# Fitting a helical minibinder to a DUF4830 protein

The chemical problem at this site was a mixed surface. Aromatic and aliphatic side chains lay close to acidic groups, an arginine and exposed loop backbone, so a binder had to cover nonpolar patches without stranding polar groups away from water. The target was a DUF4830 domain-containing protein from Exiguobacterium, and the binder was a 79-residue minibinder.

Target sequence: MWKRIGIIVCALLLAACSNESEQPAPTLEADAKVAKAYLEEQGYDVVSYEGDRTLSFEKADLLELPTRSTWEVQTTPPDAYIGRDIRQEHFIVRNHPLGQANVFVMMVDGEIIGGTSFPDSAEPLVGSAYSLDGKTAEELHPDYMEWRSEWEAKYSE

Starting binder: SKLKKYLKALIKYLKKKLQEIEENGGSMNDYNQYLHAYWIAKFLLKKVDKEDPDEIYERLQKALDKLPEPVDENIYEQQ

Modelled complex:
Amino acid sequence: MWKRIGIIVCALLLAACSNESEQPAPTLEADAKVAKAYLEEQGYDVVSYEGDRTLSFEKADLLELPTRSTWEVQTTPPDAYIGRDIRQEHFIVRNHPLGQANVFVMMVDGEIIGGTSFPDSAEPLVGSAYSLDGKTAEELHPDYMEWRSEWEAKYSE
Amino acid sequence: SKLKKYLKALIKYLKKKLQEIEENGGSMNDYNQYLHAYWIAKFLLKKVDKEDPDEIYERLQKALDKLPEPVDENIYEQQ
Repeated sequence: MWKRIGIIVCALLLAACSNESEQPAPTLEADAKVAKAYLEEQGYDVVSYEGDRTLSFEKADLLELPTRSTWEVQTTPPDAYIGRDIRQEHFIVRNHPLGQANVFVMMVDGEIIGGTSFPDSAEPLVGSAYSLDGKTAEELHPDYMEWRSEWEAKYSE
Repeated sequence: SKLKKYLKALIKYLKKKLQEIEENGGSMNDYNQYLHAYWIAKFLLKKVDKEDPDEIYERLQKALDKLPEPVDENIYEQQ
């Protein structure tokens, strides 16, 4: 009786541990669920989950592509995130300003801090990063060249 | 280490590819595949002194296998 109960419990614990205990960070499913709910709250229809990736950058990366274009479309400044691991949760969505789109939800410590998007299309584009809601850097920064000059001054120190 | 030098060279190569597409236009799906490999290579570079080189190499190759074109074998040549 006791030996059978102990074996079953150990097997269940091992199965649970092998699925999650080797990842000390917040679970990938938790971040994906938070990001999906956020996208649905924005009115987007989530078609599929495409996986995750982690980005990190140094201050100097903000002066060049692709890191500059990623952060130029955020309302949150990059300063607090320099050197930190930022998770990106990747979805395909519909009913987005870009139509059917790839969206990348940027997350730190389980909190959404921003994101990027681009059309789910084979058509060529100049530039890479739209904001999570499909806006260009020029749309977000009406005096873009002045804004860009201040950006370069700020991050070249 | 040899792997660390390779990762640094690869990051430069991928950055150049990304900059070419942003400047000249191109497929956004191709851009995303290069961007995915770029972020993975930068992440793996942070771990290169702490983790098993064979595991780093395997994760890197999975990302490189998804690229639209094979990585130029001459990435050690000066950029």

Nothing here was measured; every structure and outcome was computed.

In the starting model, the binder's first helix lay against target E64, L65 and P66, and the following loop met the backbone of target L125. The second helix ran from target F118, past R53, to D61 and D85. Each candidate was compared with its parent, the best design up to that point.

## K to H at position 46

The predicted consequence of K to H at position 46 was a large loss of binding. In the parent, this second-helix lysine rested against target S56 and formed a salt bridge with target D85. With histidine, the binder could not be placed reliably. Histidine is shorter and mostly neutral, so it probably could not sustain that ion pair.

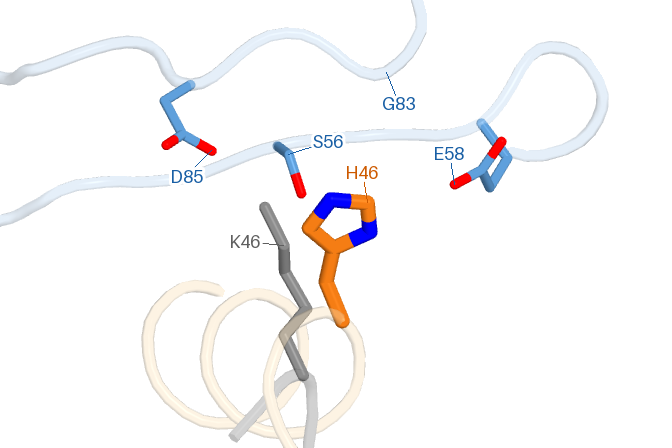
K to H at binder position 46, with the old side chain in gray, the new one in orange, and target S56, E58, G83 and D85 in blue. Only one of the repeated predictions is pictured each time, with dashes for its possible hydrogen bonds; the text follows the consensus of the predictions, so the two can differ.

## K to Q at position 46

Modelled with the target, the candidate with K to Q at position 46 seemed a far weaker binder. No dependable complex emerged. Glutamine keeps much of lysine's reach and can donate hydrogen bonds, but has no charge. Together with the histidine result, this suggested that the positive charge facing target D85 mattered.

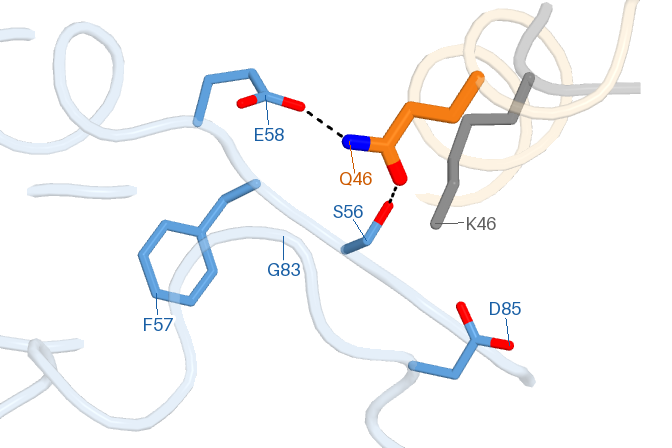
K to Q at binder position 46, beside target S56, F57, E58, G83 and D85.

## Y to E at position 31

The binder with Y to E at position 31 was predicted to fall far short of the parent. This second-helix tyrosine had only grazed target P66, S69 and S128, so lost contacts hardly explained why the binding mode became uncertain. A charge may have been costly in a partly sheltered spot, or the ring may have supported the binder's own fold.

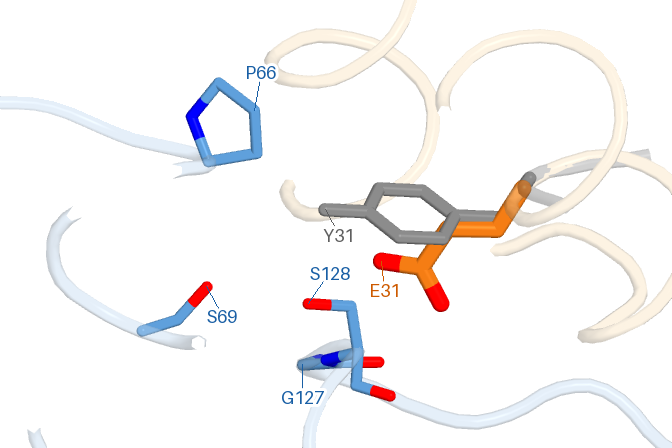
Y to E at binder position 31, with the candidate overlaid on the parent's pose near target P66, S69, G127 and S128.

## M to E at position 28, N to E at 29 and W to E at 39

With M to E at position 28, N to E at 29 and W to E at 39, predicted binding deteriorated sharply. Along the second helix, M28 had covered target F118 and L125, N29 had brushed target N102, F118 and S121, and W39 had lain against target R53, L55 and T67. The candidate found no convincing placement. Trading nonpolar packing for carboxylates was a plausible cause, but no single substitution could be blamed.

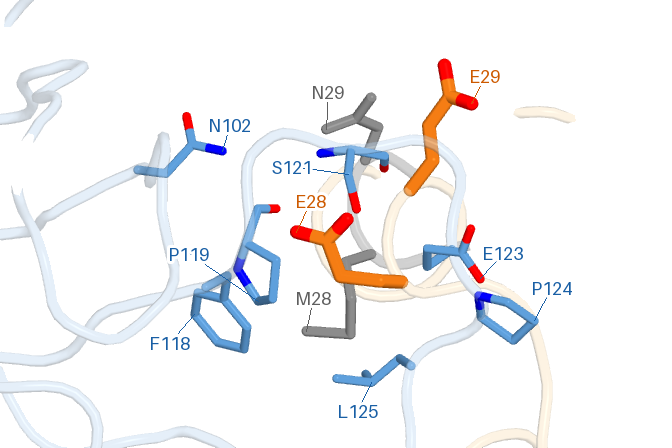
M to E at binder position 28 and N to E at 29, near target residues including N102, F118, S121 and L125.

## K to N at position 42

For K to N at position 42, the computed effect on complex formation was a heavy loss. The parent's lysine reached from the second helix to form a salt bridge with target D61, and without it the model settled on no trustworthy arrangement. Short, neutral asparagine presumably lacked both the reach and the charge to stand in.

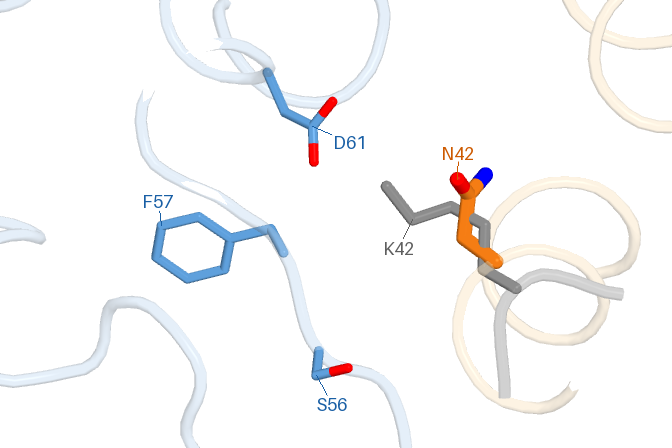
K to N at binder position 42, with target S56, F57 and D61.

## M to L at position 28

The variant with M to L at position 28 appeared much weaker when modelled. Methionine, at the start of the second helix, had nestled against target F118 and L125, whereas leucine left the complex poorly defined. Both are hydrophobic, so shape was the likelier issue: leucine branches where methionine is slender and flexible. The starting design remained the parent.

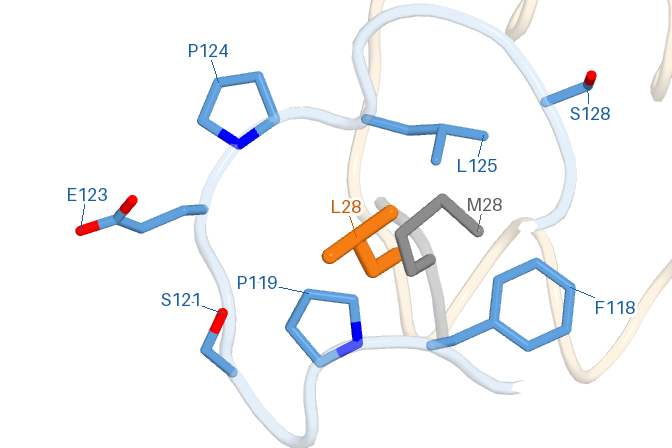
M to L at binder position 28, among target residues including F118, P119 and L125.

## N to Q at position 29

The binder with N to Q at position 29 was predicted to outbind the parent, and it became the new parent. Near the start of the second helix, asparagine had made only glancing contact with target N102, F118 and S121, and glutamine held no lasting contact. The interface therefore did not explain the gain, although glutamine's greater preference for helices may have helped.

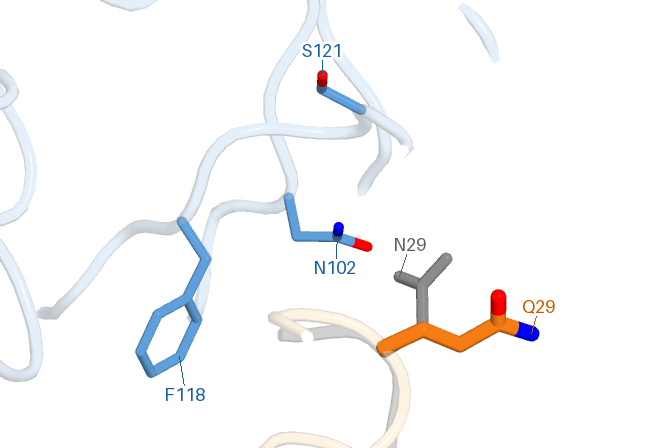
N to Q at binder position 29, near target N102, F118 and S121.

## H to E at position 36, W to Q at 39 and I to V at 40

With H to E at position 36, W to Q at 39 and I to V at 40, modelled binding improved, and all three second-helix substitutions were carried forward. Binder H36 had simply leaned on target R53; glutamate kept that contact and added a salt bridge. Binder W39 had covered target R53 and L55; glutamine stayed against L55 and hydrogen-bonded to target R53 and Q88. Neither residue at position 40 touched the target consistently.

Polar partners plausibly suited the arginine better than ring packing alone, but the credit belonged to the substitutions as a group.

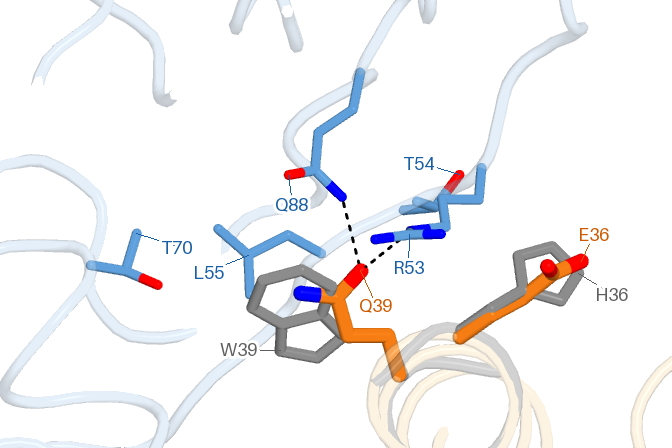
W to Q at binder position 39 and H to E at 36, with target R53, T54, L55, T70 and Q88.

## E to D at position 77

E to D at position 77 made essentially no difference to predicted binding, and the parent was kept. Neither acid engaged the target from this position in the binder's tail. Elsewhere, binder M28 lost its contact with target G127, apparently at little cost.

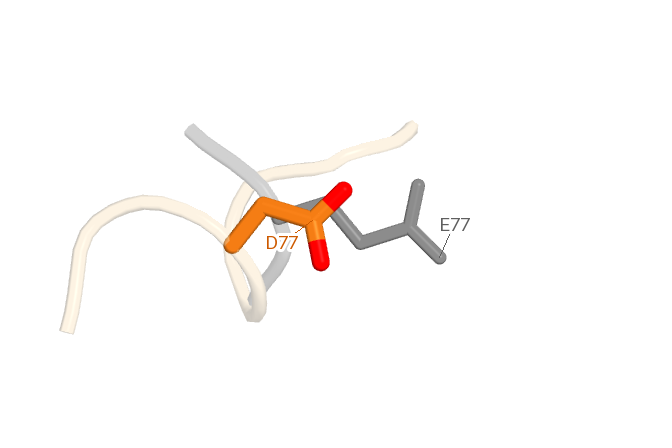
E to D at binder position 77, with no target residue near enough to draw.

## G to T at position 26

In the modelled complex, G to T at position 26 gave what seemed a far weaker binder. This residue, in the loop between the first two helices, made a backbone-to-backbone hydrogen bond with target L125 both before and after, so the contacts left the loss unexplained. Glycine adopts backbone angles that are difficult for a β-branched residue, and threonine may have strained the turn.

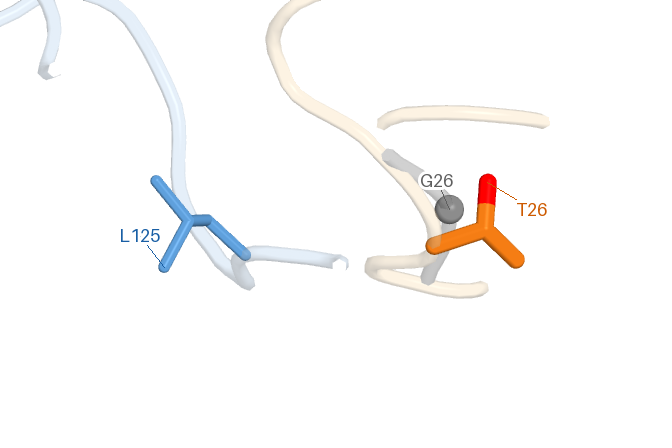
G to T at binder position 26, with the parent overlaid on the candidate's pose beside target L125.

## M to K at position 28

The binder with M to K at position 28 roughly matched the parent in predicted binding and was not adopted. Lysine preserved the packing against target F118 and L125, and replaced methionine's contact with target G127 by a hydrogen bond to its backbone. Binder E22 also gained a backbone hydrogen bond with that glycine. Unbranched lysine may have mimicked methionine where leucine could not, although leucine had been tried in an earlier parent.

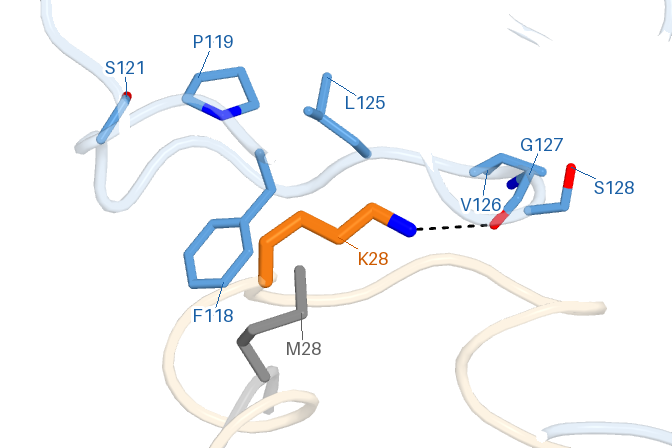
M to K at binder position 28, among target residues including F118, L125 and G127.

## N to V at position 32

For N to V at position 32, binding was predicted to improve, and this candidate became the parent. Asparagine had hydrogen-bonded from the second helix to target R53, while valine settled against target N102, F104 and F118. A compact nonpolar group probably suited that aromatic patch well enough to outweigh the lost bond.

Nearby, binder S27, M28 and Q29 gained contacts with target A122, P119 and D120, respectively. Farther along, binder F43 lost touch with target D85.

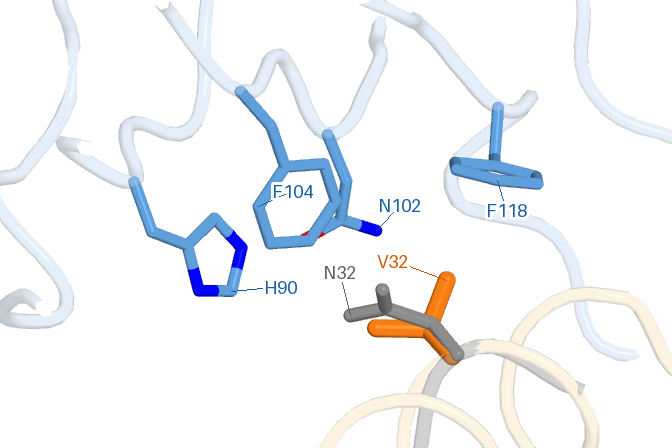
N to V at binder position 32, with the parent overlaid on the candidate's pose near target H90, N102, F104 and F118.

## D to F at position 54

The computed consequence of D to F at position 54 was no appreciable change, so the parent stayed. This third-helix aspartate had only skimmed target W2, and phenylalanine found no steady partner, though binder M28 picked up contact with target L125. The ring apparently had little to offer this far from the main interface.

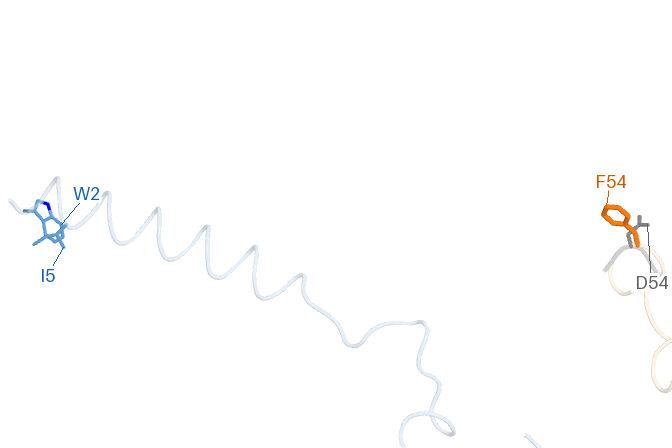
D to F at binder position 54, near target W2 and I5.

## V to E at position 32, D to E at 54 and E to F at 73

The candidate with V to E at position 32, D to E at 54 and E to F at 73 looked much weaker in the model. Binder E32 formed a salt bridge with target R53 while still lying against target F104 and F118; positions 54 and 73 held no stable contact. The binder shifted, with M28 moving from target P119 to L125, S27 leaving target A122, and Q29 losing its hydrogen bond to target D120.

A carboxylate on the aromatic patch was the likeliest cause, since the other positions were peripheral, but that substitution was never tested alone.

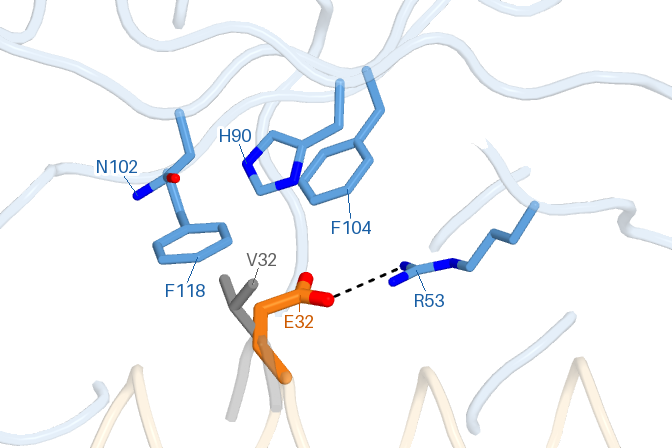
V to E at binder position 32, with target R53, H90, N102, F104 and F118.

## E to D at position 36, F to K at 43 and E to D at 73

The binder with E to D at position 36, F to K at 43 and E to D at 73 was expected to underperform the parent by a wide margin. In this parent, binder E36 rested against target R53, and aspartate made a salt bridge there instead. Binder K43 touched target T54 as phenylalanine had, and loop position 73 stayed unengaged.

Binder K42 gained a hydrogen bond to the backbone of target S56, but binder Q39 lost both its hydrogen bond and its packing with target R53. Disturbing that network may have outweighed the new bonds, though the individual effects could not be separated.

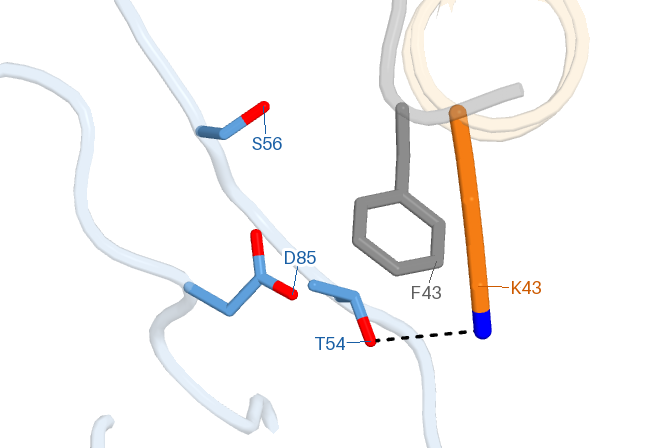
F to K at binder position 43, beside target T54, S56 and D85.

## E to Y at position 73

With E to Y at position 73, predicted binding persisted essentially unchanged, and the parent was retained. Neither side chain held on to the target from this loop, and binder M28 gained contact with target L125 without evident benefit. This tolerance hinted that position 73 had not driven the losses in the two preceding candidates.

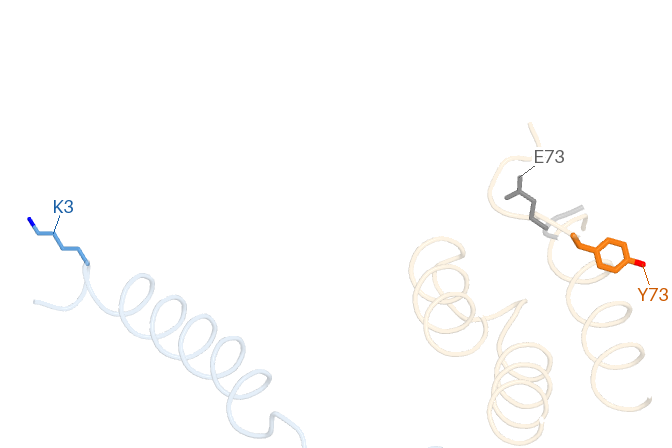
E to Y at binder position 73, near target K3.

## L to E at position 18

L to E at position 18 brought a large predicted loss in complex formation. Leucine on the first helix had sat against target P66, and with glutamate no reliable bound arrangement remained. Proline's nonpolar ring offers a carboxylate no hydrogen bond, so the substitution probably replaced favorable packing with the cost of stripping water from a charge.

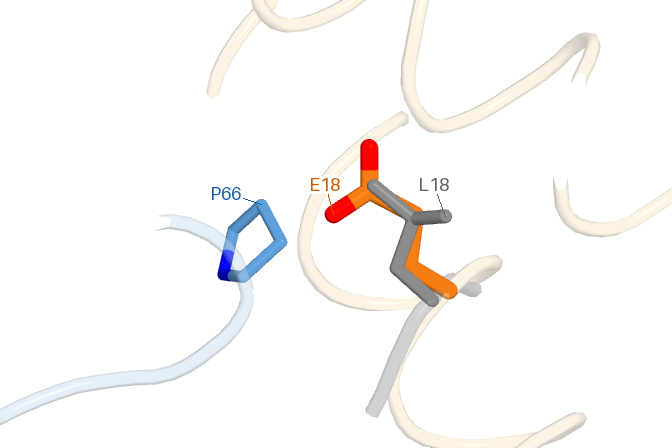
L to E at binder position 18, beside target P66.

## The resulting design and what the target favored

The best design was the candidate that introduced N to V at position 32. It also carried N to Q at 29, H to E at 36, W to Q at 39 and I to V at 40. Its interface was modelled with confidence, and it was predicted to bind far better than the starting design.

Final binder: SKLKKYLKALIKYLKKKLQEIEENGGSMQDYVQYLEAYQVAKFLLKKVDKEDPDEIYERLQKALDKLPEPVDENIYEQQ

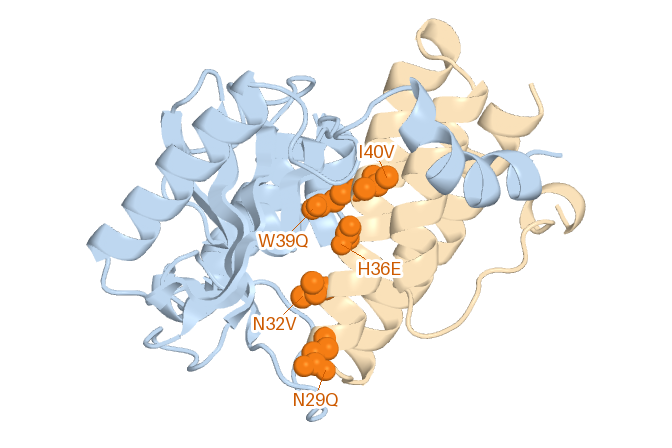
The whole final complex, with the target in pale blue, the binder in pale orange, and side chains that differ from the start as orange spheres.

The predictions favored nonpolar side chains over the target's rings: leucine at binder position 18 against target P66, and valine at 32 against target F104 and F118. They also favored keeping binder Y31, which ended up against target F118, a long unbranched side chain at 28, and glycine in the turn at 26.

Polar regions called for complementary partners. Lysines at binder positions 42 and 46 paired with target D61 and D85. Binder E36, Q39 and V40 were favored as a set around target R53, with Q39 hydrogen-bonding to target R53 and Q88. Glutamine was preferred at 29, where it finally bonded to target D120 and the backbone of S121. Binder K15, Q19 and E22 also met the target around E64 and L65, but were never varied.

The predictions argued against neutral replacements at binder positions 42 and 46, branching at 26 or 28, and acids at 18, 31 and probably 32. Single substitutions at 54, 73 and 77 offered little. Overall, they favored a binder that kept carboxylates off this target's nonpolar patches and met its charges with partners of suitable reach.